User: Which surface of the target does this binder cover? The target is threonine synthase from the Terrabacteria group, possibly just one domain of it, and the binder is a 63-residue minibinder.
Target sequence: MRRWQGLVEEFKAHLPVNENTPKLTLNEGNTPLIHCENMSEILGIDLYVKYEGANPTGSFKDRGMVMAVTKAKEQGKKIVICASTGNTSASAAAYAARAGLKAIVVIPEGKIALGKLSQAVMYGAEIVSIEGNFDEALEIVKEIAKKWRNRACKLCQSI
Starting binder sequence: MRIRRVAYTEDASLVEIDGKYYVLIKNGIAREKDGVEVLDTLRDANDVFIDTFIDLIREKYGL

Predicted structure:
């Protein structure tokens, strides 16, 4: 039985990665395949589903975030920055911490669930709160990334 | 008098008071020129706030 080595390693033939790409994992994408016994009996087939709630931060954002942080580290970045929902914030912070990068998260004040913000803070993210909406937070993220002259920041996906 | 907090981090704030913008630093390590920098537009205020934030993070983490 083969050990899960992380999404990037398991699918590298289909990703823009090479031997120098960092191999980051928090066991993302290795989610249980659950036998649906009742539905299998009804349909007359052997039905299984993948349960994505078992990802490291409990959300689908972990799958995309490992690629973004891996590319940032491969490119020699020191900072990842995003304008974020709670899930993106927690995911960015977790993978940045694993990679030795600083996460900066820009949020619209009052628009993010407290529990997800707490996860980001616990992983060591720097939080910038702004008045406004996510589009305005994204503009702040873009300006920070543009002005970071000594080290290029990696923009992570907003949402 | 109306005070509005436009943006903030742990260490810095951008506030608007009666149509003027101010960038305030919690720790006082990076001194504002003449105590307070007053800015007339949100765009200029955002630029100063972002520069201030970047400087504080660089100092805090050695980046």
């Amino acid at each position: 039985m083969r050990r899960w080595q992380g999404l990037v390693e398991e699918f590298k033939a289909h990703l823009p990665v090479n031997e120098n790409t960092p191999k980051l994992t928090l066991n993302e994408g290795n989610t249980p395949l659950i036998h649906c016994e009742n539905m299998s009996e009804i349909l007359g087939i052997d039905l299984y589903v993948k349960y994505e709630g078992a990802n490291p931060t409990g959300s689908f954002k972990d799958r995309g975030m490992v690629m973004a942080v891996t590319k940032a580290k491969e490119q020699g970045k020191k900072i990842v920055i995003c304008a974020s929902t709670g899930n993106t914030s927690a995911s960015a912070a977790a993978y940045a911490a694993r990679a030795g990068l600083k996460a900066i998260v820009v949020i619209p004040e009052g628009k993010i669930a407290l529990g997800k913000l707490s996860q980001a803070v616990m992983y060591g993210a720097e939080i910038v709160s702004i008045e406004g909406n996510f589009d305005e937070a994204l503009e702040i993220v873009k300006e920070i990334a543009k002005k970071w002259r000594n080290r290029a920041c990696k923009l992570c996906q907003s949402i | 008098m109306r005070i509005r907090r436009v943006a903030y981090t742990e260490d810095a704030s951008l506030v608007e008071i009666d149509g003027k913008y101010y960038v305030l630093i919690k720790n006082g390590i990076a001194r504002e020129k003449d105590g307070v920098e007053v800015l007339d537009t949100l765009r200029d205020a955002n630029d100063v706030f972002i520069d201030t934030f970047i400087d504080l993070i660089r100092e805090k983490y050695g980046l």

Advisor: It covers a strand-and-helix face. The target's strands supply I79, K102, I104 and the run E126 to I130, its helices supply I140, E143, I144, K147, W148 and R151, and K78, E131 and L155 sit in loops. So greasy patches lie among charges of both signs. The binder lays its first strand, R4 to Y8, along the target's S129 to E131 stretch, and packs a helix, roughly D47 to Y61, across I104, V128, I144 and W148. Its last residue, L63, rests on K78 and I79. Everything here, poses and verdicts alike, comes from structure prediction; nothing has been measured at the bench.

User: Start with R5Y plus T9S. In the binder's first strand, R5 forms a salt bridge with the target's E109; T9, in the loop just after, packs on V128. If we swap in this double mutant, does the binder hold onto the target any differently in the model?

Advisor: Yes, it is predicted to lose hold, by a large margin. The model no longer settles on a placement for either new side chain. R5Y gives up a charge that paired with E109, which may contribute, but T9S is a small change and the two can't be separated here. The parent sequence stays.

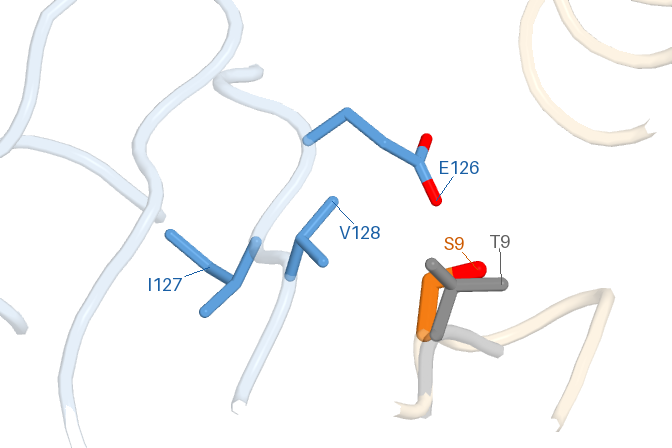
T9S in close-up, with the old side chain in gray, the new one in orange and the target's E126, I127 and V128 in blue. These views use one predicted model apiece and draw its polar contacts as dashes; the text goes by what most predictions agree on, which may be fewer bonds.

User: Next, R5Y with Y8A. Y8, also on the first strand, hydrogen-bonds to E109, packs on E109 and S129, and pairs backbone to backbone with S129. Is this mutant predicted to be a stronger or weaker binder than the parent sequence?

Advisor: Weaker, and far so in the prediction. Neither substituted residue has a dependable position. Y8A removes a large aromatic ring and R5Y removes a charge, so both contacts with E109 are at risk at once. That is a plausible reason, but the pair doesn't say which loss matters more. The parent is unchanged.

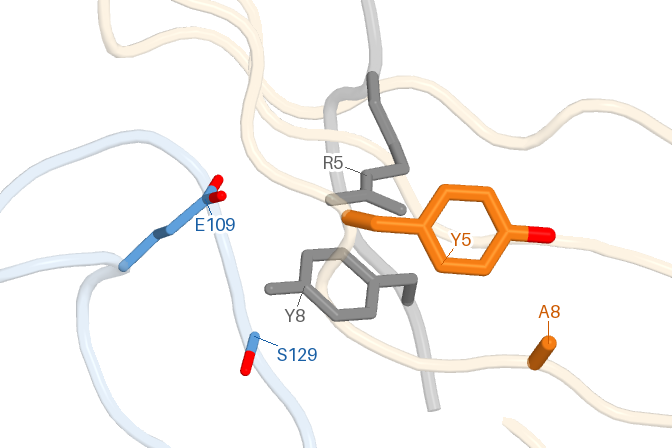
Y8A and R5Y laid onto the earlier design's pose, near the target's E109 and S129.

User: Briefly: A7L with L63D, and predicted binding? A7 sits on the first strand against I130, while L63, at the binder's C-terminal end, packs on K78 and I79.

Advisor: Impairs it, severely. The predicted interface is no longer well defined at either position. L63D puts an acid where a greasy side chain met I79, a likely problem, though A7L also adds bulk against I130 and could share the blame. We keep the parent sequence.

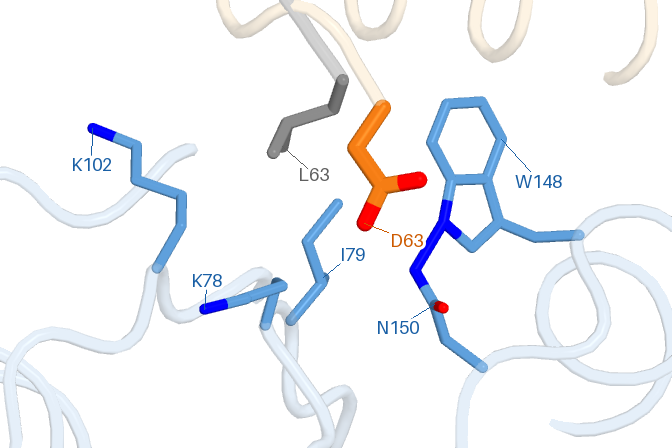
L63D in close-up, with the target's K78, I79, K102, W148 and N150.

User: Now a triple mutant: R5Y, V6Q and I25S. R5 again bridges to E109, V6 pairs backbone to backbone with E131, and I25 lies in a loop with no steady contact to the target. Tell me whether it is expected to bind better or worse than the parent.

Advisor: Worse, and by a wide margin in the prediction. None of the three new residues is placed reliably. V6 meets E131 through its backbone, which a glutamine also has, so the contacts offer no clear culprit. The parent stays put.

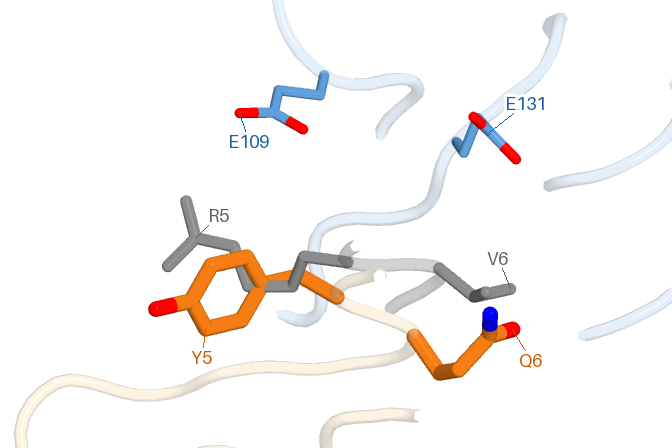
V6Q and R5Y laid onto the earlier design's pose, near the target's E109 and E131.

User: What about R5Y with L39F? R5 is the strand residue bridged to E109; L39 is in a loop, away from any steady contact with the target. What verdict does the model give this mutant for binding?

Advisor: Favourable; predicted binding goes up, so this becomes the parent sequence. The contacts don't really explain it. Y5 only grazes E131 and the salt bridge to E109 is gone, while F39 still has no steady partner. Elsewhere, N46 gains a hydrogen bond to E143 and I54 loses its packing on I144. The credit belongs to the pair, since neither substitution is tested alone.

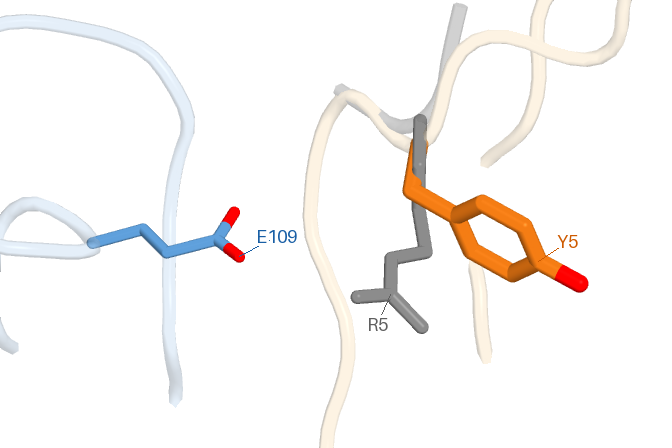
R5Y in close-up, beside the target's E109.

User: From that new parent, take R4N, D51E and I54L. R4, on the first strand, packs on E131 and forms a salt bridge with it. On the helix, D51 packs on K147 and bridges to it, and I54 packs on K147 and W148. Is predicted binding enhanced?

Advisor: No, it is strongly diminished. E51 keeps D51's contacts, and L54 even adds I144 to its own. N4 still hydrogen-bonds to E131 but has no charge to offer it, and N46 loses its bond to E143. The lost charge at position 4 is a reasonable suspect, not a proven one, because three substitutions came together. The parent is retained.

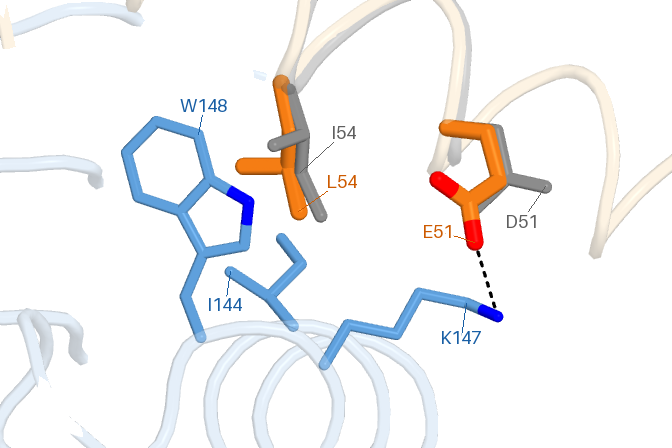
I54L and D51E in close-up, with the target's I144, K147 and W148.

User: A7I with F53I, then. A7 packs on I130, and F53, in the middle of the helix, packs on I104, V128 and I144. Does the model have this mutant holding the target any differently?

Advisor: Yes, it is predicted to hold less well. I7 stays on I130, but I53 touches only I144, probably because it is smaller than phenylalanine. I57 picks up I104, while F49 lets go of V128. The parent carries on, and the pair alone can't assign the loss.

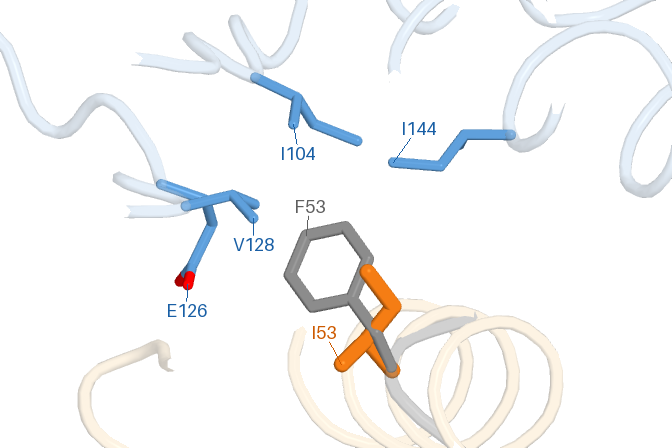
F53I in close-up, with the target's I104, E126, V128 and I144.

User: A single substitution now: I50H. I50 is on the helix, packed against E143, I144 and K147. Stronger or weaker than the parent, by prediction?

Advisor: Weaker. H50 leans on I140 and I144 instead, giving up E143 and K147. N46 also loses its hydrogen bond to E143, and I57 trades W148 for I104. Histidine is more polar than isoleucine, so it probably suits this greasy contact less well. The parent stays.

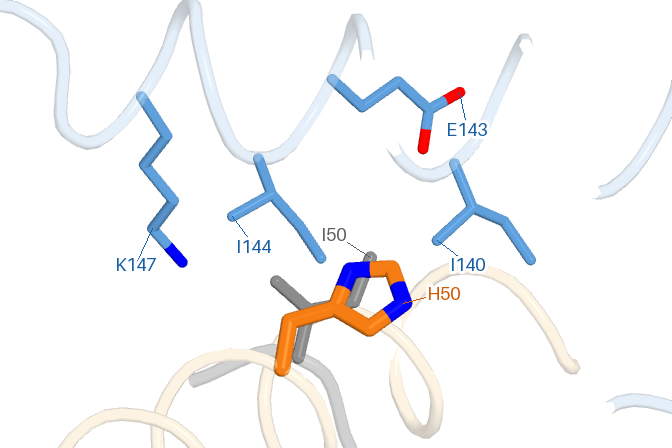
I50H in close-up, with the target's I140, E143, I144 and K147.

User: Briefly, what do R4A, F49V and I54M do together to predicted binding? R4 holds E131 by packing and charge, F49 packs on V128 from the helix, and I54 packs on K147 and W148.

Advisor: They impair it badly. The model finds no trustworthy position for any of the three. R4A drops a charge partner for E131 and F49V shrinks an aromatic contact, so several supports may be weakened at once, and the blame can't be divided. No change of parent.

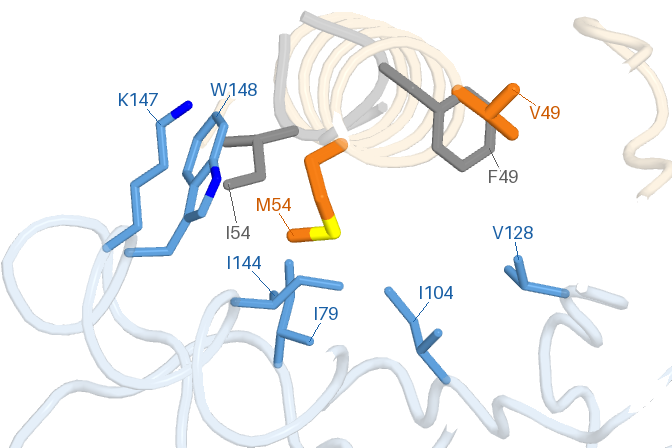
I54M and F49V in close-up, with the target's I79, I104, V128, I144, K147 and W148.

User: Take A7I alone, with A7 on the first strand against I130. Is the binder expected to bind better or worse than the parent?

Advisor: Better, so the A7I mutant becomes the parent. I7 still packs on I130, and its larger greasy side chain probably fills that contact more fully. D51 gains a backbone hydrogen bond to R151 and L63 reaches L155, while Y8 gives up its side-chain contacts with E109 and S129 but keeps its backbone pairing. This also suggests that F53I was the costly half of the earlier A7I and F53I pair, as both mutants were built on the same parent.

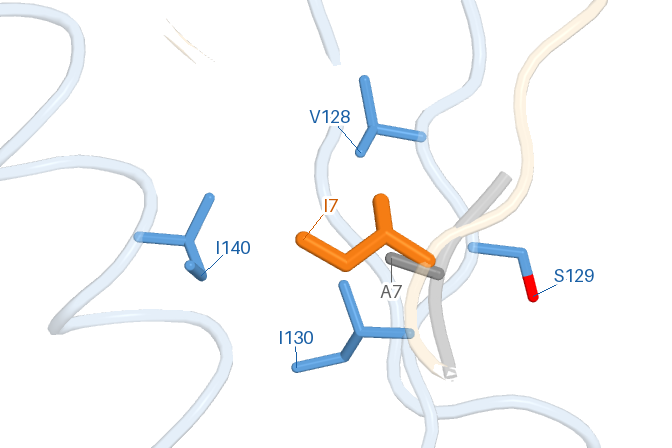
A7I in close-up, with the target's V128, S129, I130 and I140.

User: What verdict does the prediction give D55E? D55 is on the helix, in a salt bridge with R151.

Advisor: Neutral; predicted binding is about flat, and the parent is kept. The charge is the same, yet E55 makes no steady contact, and D51 and N46 lose bonds to R151 and E143. That so little changes suggests the D55 to R151 bridge adds little here.

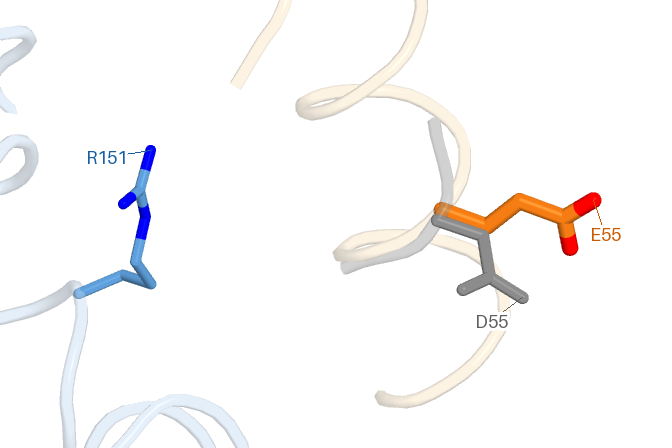
D55E in close-up, beside the target's R151.

User: And I54K? In this parent, I54 packs on I144, K147, W148 and R151. Is predicted binding enhanced?

Advisor: No, it is greatly diminished. The new lysine has no settled pose. It likely brings a positive charge into a greasy contact, close to the target's own positive K147 and R151. The parent remains.

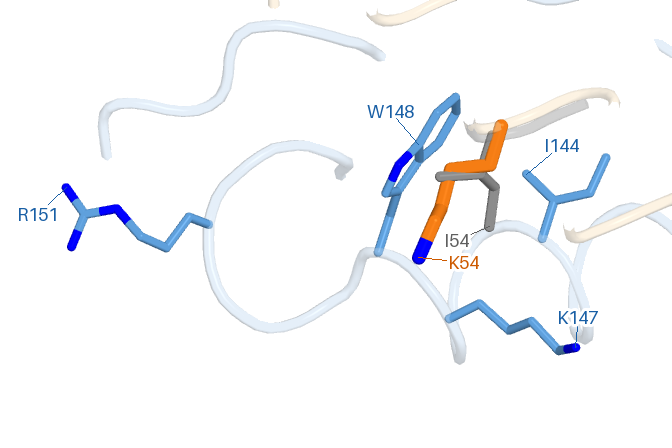
I54K in close-up, with the target's I144, K147, W148 and R151.

User: Y61R, near the end of the helix: Y61 packs on K102 and E126 and hydrogen-bonds to E126. Would the model show the binder holding on any differently?

Advisor: Yes, it is predicted to lose much of its hold. R61 still packs on K102, but now sets one positive charge beside another, and the contacts with E126 are gone. That repulsion is the likeliest reason. D47's salt bridge with K147 disappears too. The parent is unchanged.

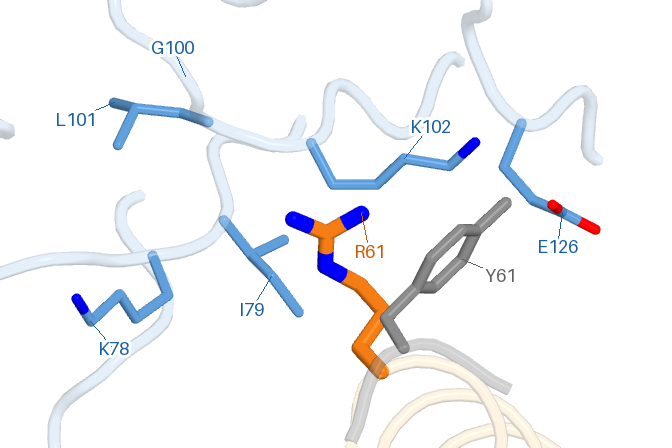
Y61R in close-up, with the target's K78, I79, G100, L101, K102 and E126.

User: F53K: the phenylalanine packs on I104, V128 and I144. Is this mutant a stronger or weaker predicted binder than the parent?

Advisor: Far weaker in the prediction, with no reliable position for K53. A charged lysine probably pays a price for sitting among three greasy target side chains. We stay with the parent.

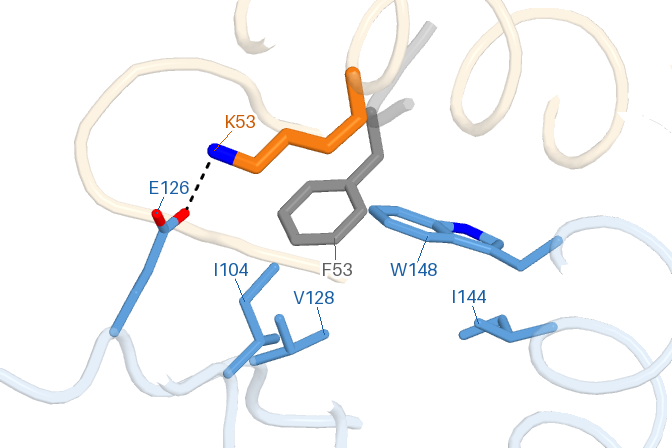
F53K in close-up, with the target's I104, E126, V128, I144 and W148.

User: Three helix substitutions together: I50D, R58I and K60N. I50 packs on E143, I144 and K147; R58 packs on W148 with R151's like charge nearby; K60 bridges to E126. Briefly, the effect on predicted binding?

Advisor: It is heavily impaired, and all three new residues lack a clear placement. I50D would put an acid near the acidic E143, and K60N removes the charge that paired with E126. Either could hurt, and the mutant doesn't separate them. The parent holds.

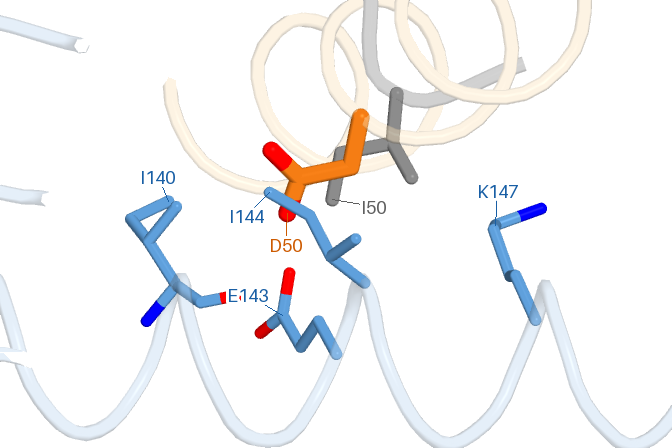
I50D laid onto the earlier design's pose, near the target's I140, E143, I144 and K147.

User: L63A, at the C-terminal end: L63 packs on K78, I79 and L155. Is it predicted to leave the binder better or worse off than the parent?

Advisor: Worse. A63 still reaches I79 and L155 but loses K78, and N46 drops its hydrogen bond to E143. The smaller side chain probably covers less of this greasy edge. The parent stays.

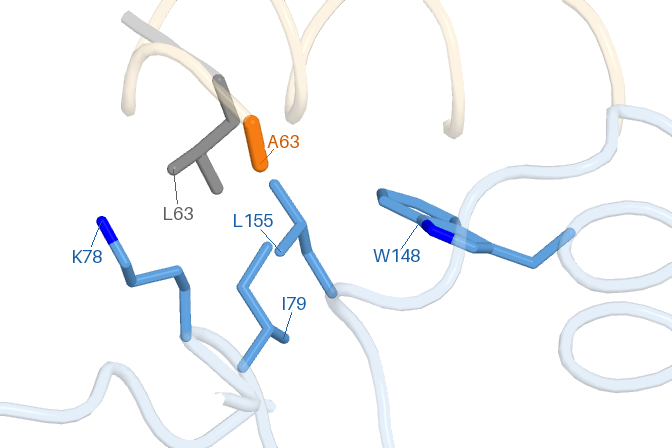
L63A in close-up, with the target's K78, I79, W148 and L155.

User: Then L63I, at that same spot on K78, I79 and L155. What is the predicted verdict?

Advisor: Neutral; binding looks about level, so the parent is kept. I63 holds K78 and I79 and lets go of L155. Isoleucine is as large and greasy as leucine, which may be why the swap is tolerated.

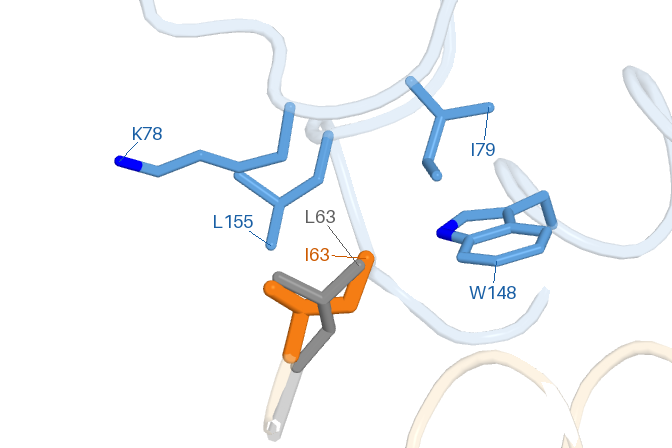
L63I in close-up, with the target's K78, I79, W148 and L155.

User: Now T9S, E32N and N46K together. T9 packs on V128, E32 sits in a loop without steady contact, and N46, at the start of the helix, hydrogen-bonds to E143. Does the model see binding enhanced?

Advisor: Yes, enhanced, and this triple mutant becomes the parent. S9 still packs on V128 and N32 still touches nothing steadily. K46 now forms a salt bridge with E143, an attraction of opposite charges that may help. I7 also reaches I140, and D47's backbone bonds to K147, though its acid now lies near E143. The three substitutions share the credit.

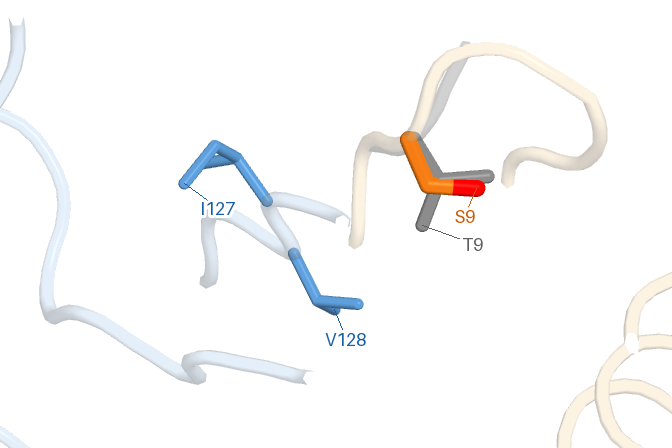
T9S in close-up, with the target's I127 and V128.

User: D51R, on the helix: D51 has salt bridges with K147 and R151, plus a backbone hydrogen bond to R151. Does the predicted hold change?

Advisor: Not really; it comes out about the same, and the parent stands. R51 has no steady contact, I54 leaves R151 and L63 leaves L155. Losing both bridges at so little predicted cost is surprising. Perhaps R51 simply points away from K147 and R151, avoiding a clash of like charges.

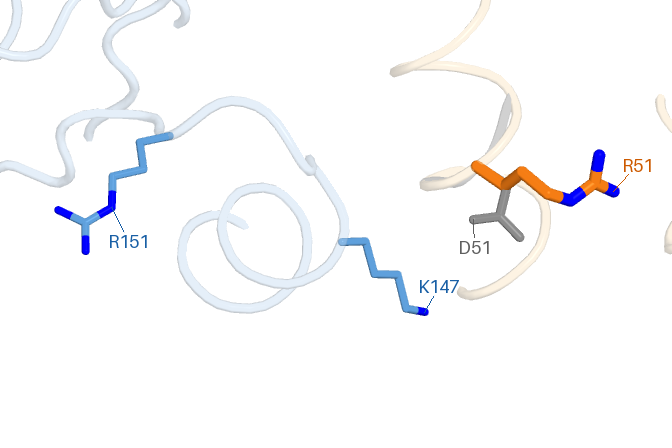
D51R in close-up, with the target's K147 and R151.

User: So which design comes out on top?

Advisor: The parent sequence from the T9S, E32N and N46K mutant, which also carries R5Y, L39F and A7I. It is predicted to bind far better than the starting design, with a confidently modelled interface.
Final binder sequence: MRIRYVIYSEDASLVEIDGKYYVLIKNGIARNKDGVEVFDTLRDAKDVFIDTFIDLIREKYGL

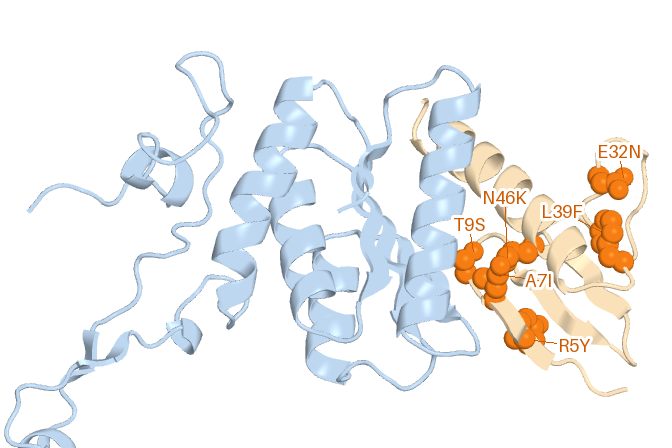
The whole final complex, with the target in pale blue, the binder in pale orange, and the side chains that differ from the start as orange spheres.

User: What does this target want from a binder, then?

Advisor: The predictions favor a greasy core on the helix. Position 53 wants a large aromatic against I104, V128 and I144: lysine fails there, and isoleucine appears to fall short. Position 50 wants a greasy side chain on I144; histidine costs binding, and aspartate fails in company. Position 54 should stay greasy and uncharged beside I144 and W148. Isoleucine serves, lysine fails, and leucine and methionine appear only in losing combinations, so they remain open.

Around that core, position 61 favors tyrosine, which meets both K102 and E126, over a positive charge beside K102. Position 63 wants a full-sized aliphatic, leucine or isoleucine, as alanine is too small. On the first strand, isoleucine at position 7 improves on alanine against I130. Arginine at position 4 pairs with E131, and both mutants lacking it do badly, though always with other changes.

Opposite charges are worth trying at the rim, as with K46 and E143, but not every salt bridge earns its place: changing D51 or D55 costs little. R5Y and T9S lose together yet each sits in a later winning combination, so a substitution's value may depend on its company. Above all, avoid putting charge into the greasy core or setting like charges face to face.